Shaping an antibody against a bacterial BolA protein

A valine sits on a helix of our target, a bacterial BolA family transcriptional regulator, offering a greasy foothold between an arginine and a glutamate. The binder is an antibody Fv. All structures here are modeled, so read every effect on binding as a prediction, not a measurement.

Target: MYREPRGSVTRAGVNPEEMQKRIETAIPGASARVEGADRHFSAVVVAPAFEGRTRVEQHQMIYALFREEMASEEVHALALRTCTPAEREKETQNVAGHP

Starting antibody: VH: DVQLQESGPSLVKPSQTLSLTCSVTGDSITNFGYSWIRKFPGNRLEYMGFVFANGDIQYNPSLKSRISITRDTSKNQYYLDLNSVTTEDTATYYCANLNGRYWGQGTLVTVSA VL: DIVLTQSPATLSVTPGNSVSLSCRASQSVGKDLHWYQQKSHESPRLLIKYADTLESGIPSRFSGSGSGTDFTLSINSVETEDFGMYFCQQDSTLPLTFGGGTKLEIK

In silico complex, binder last:
């Protein structure tokens, strides 16, 4: 809620917590975890909305949410890992099933 | 369940614009990405470009100065325009969804004087 | 652009024998490599996605392996309906690219 101003500007919506909120609001059923600072971020996003979509499509759905910030360089880099809930569950089961 | 069909002329003269339509049934083109792909004589496939579900477009840089992909969501169709064609553009043209599960039957376009 | 090099260009096989088709990428594509079959007078058909995941409805005699730059499509006990062209395709890096194809033909 409360935000500390820094030097010239820290814009609202350009920090991991606000980026996570934007992703989860815009992509139905999405669970996002965002890390980073200094215009360099990474995100892991799990969403049922990714079903039937290619990696390129899944990533574009997220990049489109930050088009202005990427153009202004407030987001210089955004590394993405995306998967469906089924892919996440299968990944966990495979690890557990191979001692 | 999802079906794609290409339509357009089978013969185009050099320097003209090749225009194709892909008609999609069984799902809305706003739900997934859709692409244009062509197969040259000699069996080489080239990915020409695609439109994302939100309408954003990506083109193969090799075609960027000559290609246009557009869509009409009310007709559930998307389109290819390729300008300034030469005989080297003779190919079978396919529309497909981006994940490659559904393809049209393909349409042969010959570029000849 | 990522160049996908398929070898051999043509593979002649007697039905019942097993074959392997190679696809090599000019730089790493991770596991973002897919395999298509195209029989005469048909549209391409997705066989294998993400290097090793069999597409629904594809016979289990097809399998894929590899990651990074070296990939293999294997066909156990080739059947007569398997003859045709085989293409690899990457979607790791734009533009999306296809390999040059391998023609599988009857010996």
């Amino acid at each position: 809620m409360y935000r500390e101003p820094r030097g010239s500007v820290t814009r609202a919506g350009v920090n991991p917590e606000e980026m996570q909120k934007r992703i989860e609001t815009a992509i139905p059923g999405a669970s996002a975890r965002v890390e980073g600072a200094d215009r360099h971020f990474s995100a892991v996003v799990v969403a049922p909305a990714f079903e039937g979509r290619t990696r390129v499509e899944q990533h574009q759905m997220i990049y489109a949410l930050f088009r202005e910030e990427m153009a202004s360089e407030e987001v210089h880099a955004l590394a993405l890992r995306t998967c469906t809930p089924a892919e996440r569950e299968k990944e966990t089961q495979n690890v557990a099933g191979h001692p | 369940d999802v079906q794609l069909q290409e339509s357009g002329p089978s013969l185009v003269k050099p320097s003209q614009t090749l225009s194709l339509t892909c008609s999609v049934t069984g799902d809305s083109i706003t739900n997934f990405g859709y692409s244009w792909i062509r197969k040259f004589p000699g069996n080489r496939l080239e990915y020409m470009g695609f439109v994302f579900a939100n309408g954003d477009i990506q083109y193969n840089p090799s075609l960027k100065s000559r290609i246009s992909i557009t869509r009409d969501t009310s007709k559930n169709q998307y389109y290819l325009d390729l300008n300034s064609v030469t005989t080297e553009d003779t190919a079978t043209y396919y529309c497909a969804n981006l994940n490659g599960r559904y393809w049209g039957q393909g349409t042969l376009v010959t570029v000849s004087a | 652009d990522i160049v996908l090099t398929q070898s051999p260009a043509t593979l002649s096989v007697t039905p019942g024998n097993s074959v392997s088709l190679s696809c090599r990428a000019s730089q790493s594509v991770g596991k973002d490599l897919h395999w298509y079959q195209q029989k005469s007078h048909e549209s391409p058909r997705l066989l294998i996605k993400y290097a090793d995941t069999l597409e629904s409805g594809i016979p289990s005699r097809f399998s894929g392996s590899g990651s990074g730059t070296d990939f293999t499509l294997s066909i156990n006990s080739v059947e007569t309906e398997d003859f045709g062209m085989y293409f690899c395709q990457q979607d790791s890096t734009l533009p999306l690219t296809f390999g040059g194809g391998t023609k599988l033909e009857i010996k």

Numbering runs sequentially along each chain, and antibody residues are marked heavy or light. Initially, heavy Phe50, heavy Phe52 and light Leu94 surround that valine, target Val56, while the heavy loops also reach target Gly52, Arg53, Glu57, Gln60 and Arg67.

In round one, given heavy aspartate 56 to glutamate and light leucine 33 to valine, the model expects improved binding. The longer acid keeps the hydrogen bond to target Gln60 and salt bridge to Arg67, and light residue 33 makes no steady contact either way. Elsewhere, light Tyr50 and Asp91 gain hydrogen bonds to the backbone of target Arg55, perhaps because the light loops settle differently. Both changes stay.

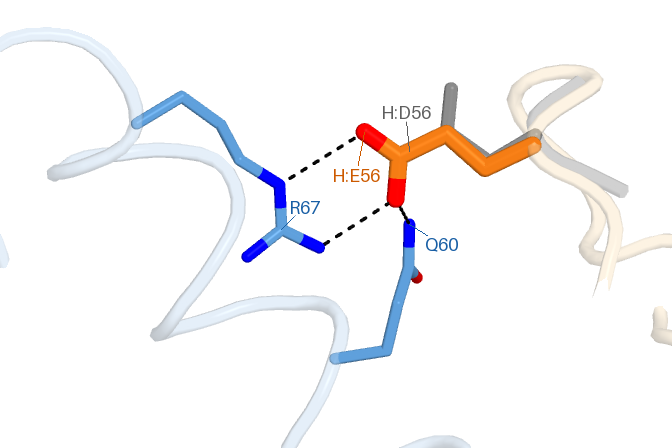
Heavy aspartate 56 to glutamate beside target Gln60 and Arg67, with the old side chain gray, the new orange and the target blue. Only one of the repeated predictions is pictured each time, with dashes for its possible hydrogen bonds; a bond that most other predictions lack is treated as absent in the text.

Round two, heavy phenylalanine 52 to tyrosine with light tyrosine 50 to glutamate, leaves the predicted hold far looser than in the best design so far. The old rings lay against target Val56, Glu57 and Gln60, and against Arg55, respectively. The variant cannot be placed reliably, so disrupted packing is only a guess.

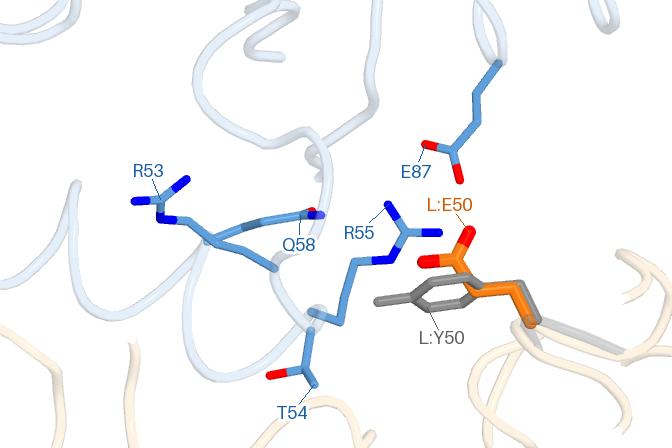
Light tyrosine 50 to glutamate, overlaid on the earlier pose, near target Arg53, Arg55 and Glu87.

In round three, heavy phenylalanine 32 to histidine with heavy asparagine 54 to aspartate is expected to weaken the complex. The aspartate keeps the bond to target Gln60 and adds a salt bridge to Arg67, while the histidine touches target Arg53 but loses Gly52. An extra charge pair does not guarantee a gain.

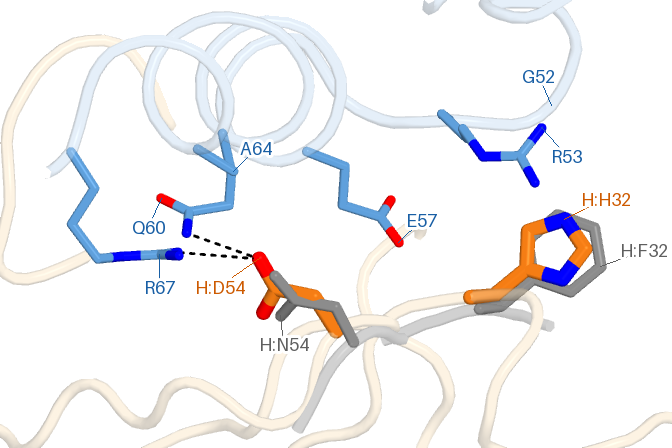
Heavy phenylalanine 32 to histidine and asparagine 54 to aspartate, with target Gly52, Arg53, Gln60 and Arg67.

Round four's variant, heavy phenylalanine 52 to leucine with light aspartate 91 to tyrosine, is predicted to bind far less tightly. Light Asp91 had hydrogen-bonded to the backbone of target Arg55 and Val56, a job a bulky ring probably cannot do. No dependable pose emerges, and the lost heavy ring may also matter.

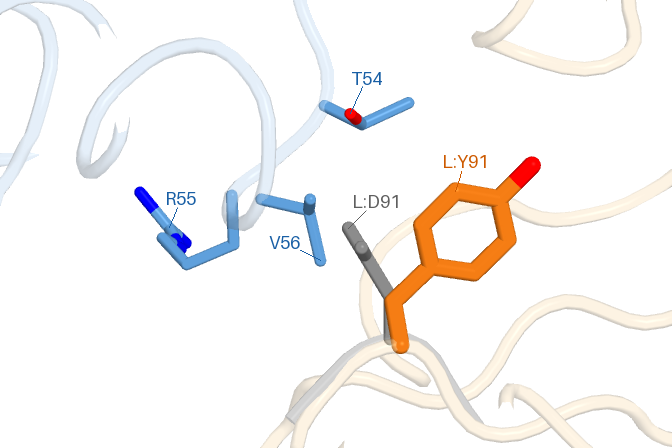
Light aspartate 91 to tyrosine, overlaid on the earlier pose, with target Thr54, Arg55 and Val56.

In round five, heavy asparagine 54 to leucine with heavy asparagine 99 to lysine weakens modeled binding. The asparagines' hydrogen bonds to target Gln60 and Gly52 vanish, and the antibody docks differently, with the leucine against target Ala79, Leu80 and Arg81. Those polar links may have helped set its orientation.

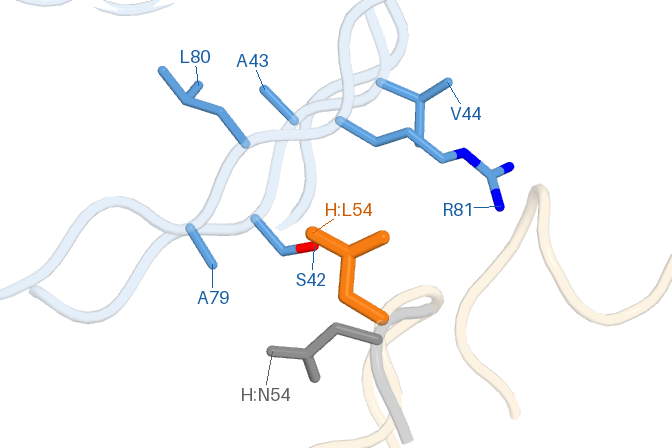
Heavy asparagine 54 to leucine near target Ala79, Leu80 and Arg81, with the old binder overlaid on the new pose.

Round six looks at heavy asparagine 31 to glutamine and light aspartate 32 to glutamate. The prediction: little difference. Heavy residue 31 holds target Arg53 through its own backbone, and either acid pairs with target Arg55, although light Asp91 loses some contacts. Neither change is kept.

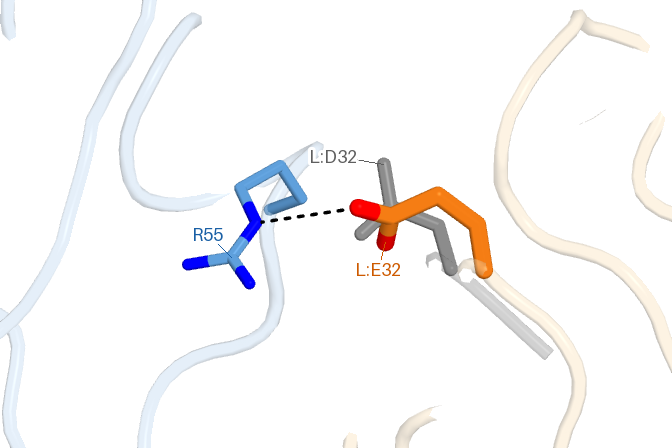
Light aspartate 32 to glutamate beside target Arg55.

Given heavy asparagine 31 to aspartate and light leucine 94 to phenylalanine in round seven, the model expects diminished binding. The backbone bond to target Arg53 survives, but the phenylalanine loses leucine's contact with target Val56, and light Tyr50 and Asp91 shed contacts too. The ring may fit poorly here.

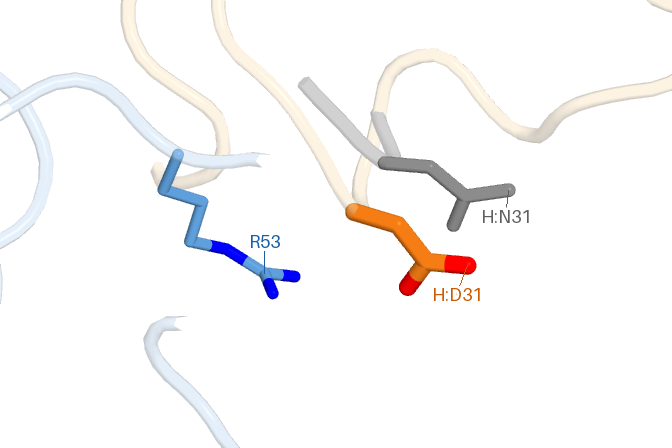
Heavy asparagine 31 to aspartate beside target Arg53.

Round eight, heavy glutamine 58 to tyrosine with light lysine 31 to serine, leaves the computed hold tighter. Neither position steadily touches the target before or after, so the contacts offer no explanation. Both changes join the best design so far.

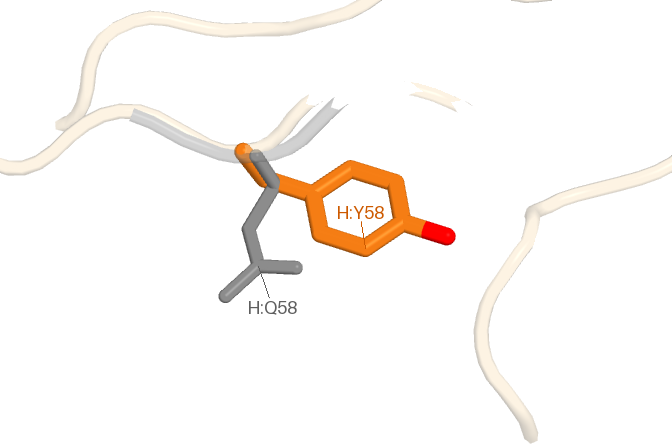
Heavy glutamine 58 to tyrosine, with no target residue close enough to draw.

In round nine, heavy phenylalanine 52 to leucine with light tyrosine 50 to arginine is expected to weaken the complex greatly. Rings that rested on target Val56 and Arg55 are gone, and the model finds no convincing placement. Repulsion between the new arginine and target Arg55 could contribute.

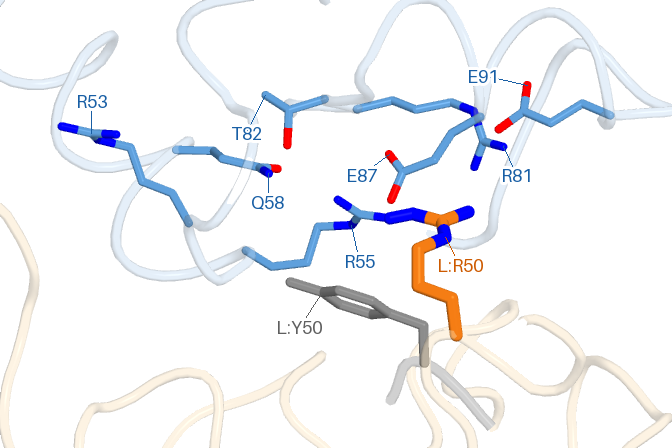
Light tyrosine 50 to arginine, with target Arg53, Arg55 and Glu87.

Round ten's variant, light aspartate 32 to glycine with light aspartate 91 to tyrosine, is predicted to bind far less tightly. The first acid formed a salt bridge with target Arg55 and the second held its backbone. The pose becomes uncertain, plausibly because that grip is lost.

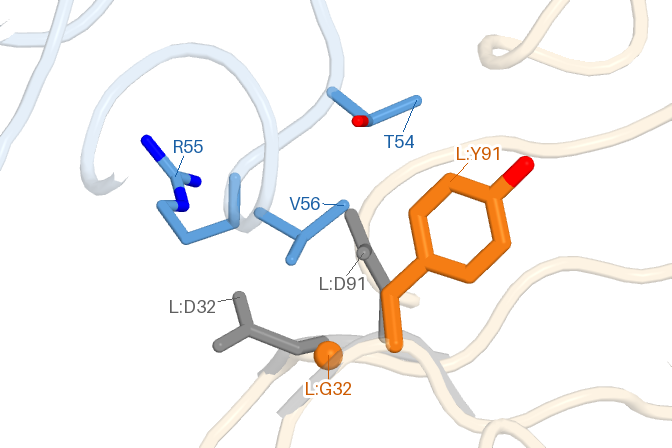
Light aspartate 32 to glycine and aspartate 91 to tyrosine, overlaid on the earlier pose, around target Arg55.

In round eleven, heavy leucine 98 to arginine with light aspartate 32 to tyrosine sharply weakens modeled binding. Packing against target Val56 and Glu57 goes, as does the Arg55 salt bridge. The antibody shifts, its new residues reaching the backbone of target Gly36 and Val14, apparently a poor trade.

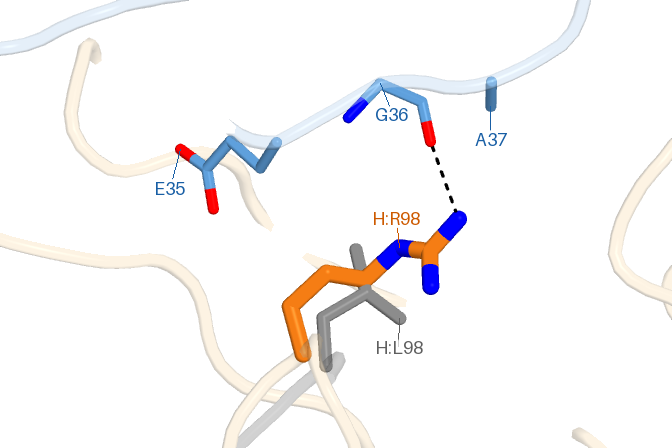
Heavy leucine 98 to arginine near target Gly36, with the old binder overlaid on the new pose.

Round twelve tries heavy glycine 33 to arginine and light aspartate 91 to glycine. The prediction: greatly reduced binding, with no trustworthy pose. Heavy Gly33 bonded to target Glu57 through its backbone, where arginine may not fit, and light Gly91 has no side chain to hold target Arg55 and Val56.

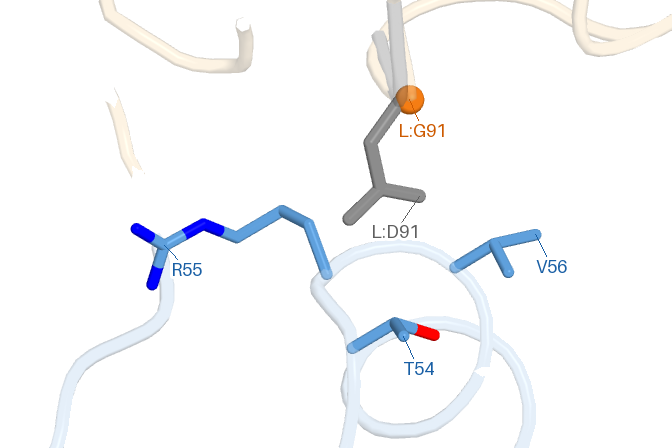
Light aspartate 91 to glycine, overlaid on the earlier pose, with target Thr54, Arg55 and Val56.

Given heavy phenylalanine 52 to tryptophan and heavy glutamate 56 to aspartate in round thirteen, the model expects much poorer binding. Both positions keep their partners, and light Leu96 even gains contact with target Val56, so the contacts do not explain the drop.

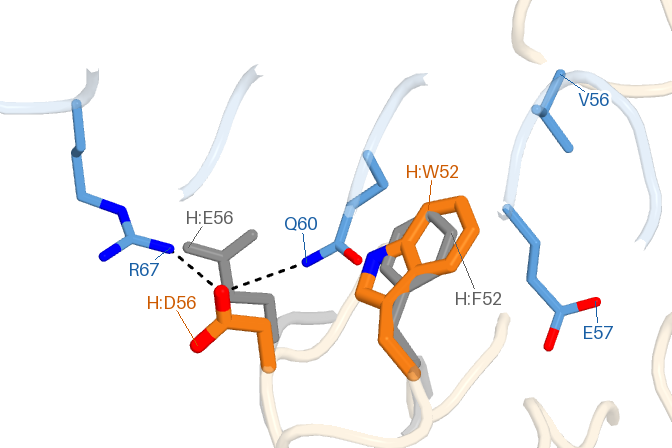
Heavy phenylalanine 52 to tryptophan and glutamate 56 to aspartate, with target Val56, Glu57, Gln60 and Arg67.

Round fourteen, heavy asparagine 31 to serine with heavy glutamate 56 to aspartate, leaves the predicted hold about as it was. Links to target Arg53, Gln60 and Arg67 persist. The shorter acid seems tolerated, which points to tryptophan as the previous round's problem. Neither change is kept.

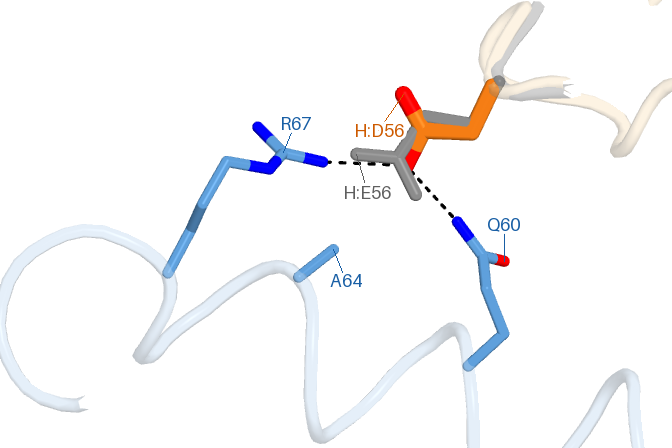
Heavy glutamate 56 to aspartate, with target Gln60, Ala64 and Arg67.

In round fifteen, heavy asparagine 99 to methionine with light tyrosine 50 to tryptophan is expected to strengthen the complex. Their hydrogen bonds to the backbone of target Gly52 and Arg55 give way to packing on Thr54, which heavy Leu98 now joins. The tryptophan still lies against target Arg55. Covering the threonine may outweigh the lost bonds, and both changes stay.

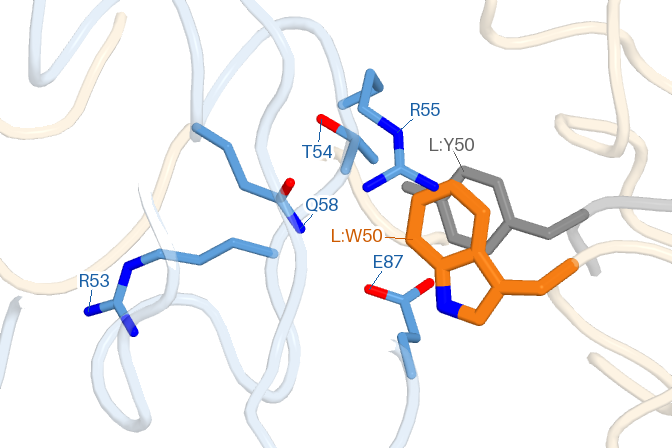
Light tyrosine 50 to tryptophan, with target Thr54 and Arg55.

Round sixteen's variant, heavy phenylalanine 32 to aspartate with light leucine 94 to phenylalanine, is predicted to bind far less tightly. The old residues rested on target Arg53 and Val56, respectively. No reliable pose remains, suggesting that charge cannot replace the ring, that leucine fits best, or both.

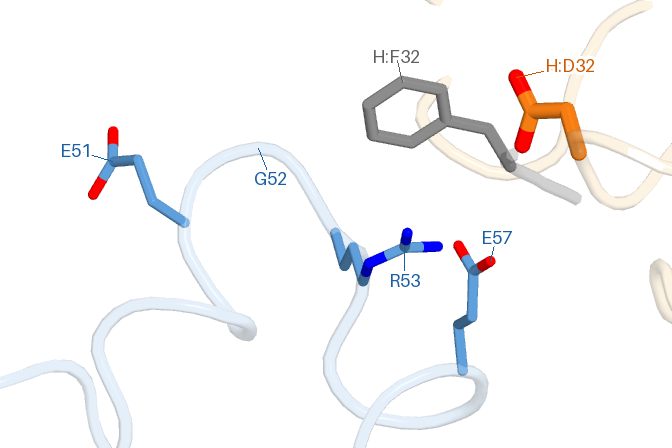
Heavy phenylalanine 32 to aspartate, with target Glu51, Gly52, Arg53 and Glu57.

The best design overall comes from round fifteen and is predicted to bind far better than the start, with a confidently modeled interface. It carries heavy Glu56, Tyr58 and Met99 and light Ser31, Val33 and Trp50.

Final antibody: VH: DVQLQESGPSLVKPSQTLSLTCSVTGDSITNFGYSWIRKFPGNRLEYMGFVFANGEIYYNPSLKSRISITRDTSKNQYYLDLNSVTTEDTATYYCANLMGRYWGQGTLVTVSA VL: DIVLTQSPATLSVTPGNSVSLSCRASQSVGSDVHWYQQKSHESPRLLIKWADTLESGIPSRFSGSGSGTDFTLSINSVETEDFGMYFCQQDSTLPLTFGGGTKLEIK

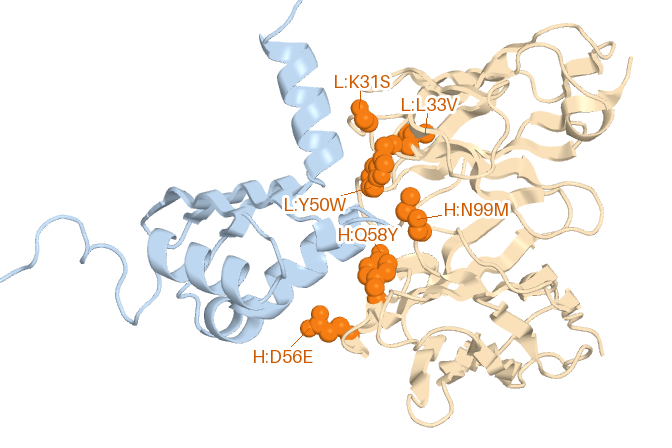
The final complex, with the target pale blue, the antibody pale orange and changed side chains as orange spheres.

The predictions favor a binder that wraps target Thr54, Arg55 and Val56. For the arginine, that means an acid at light 32, an aromatic ring at light 50 and light Asp91 on the backbone. The threonine suits hydrophobic cover from heavy Leu98, heavy Met99 and light Trp50, and the valine suits heavy Phe52 and light Leu94. Around them, heavy Phe32 meets target Arg53, heavy Gly33 meets target Glu57, and heavy Asn54 meets target Gln60, with either acid at heavy 56 bridging to target Arg67.

Because changes came in pairs, individual blame is tentative. Still, the predictions argue against removing the acids at light 32 and 91, replacing the phenylalanines at heavy 32 and 52, putting a ring at light 94, or bringing arginine into this already arginine-rich site.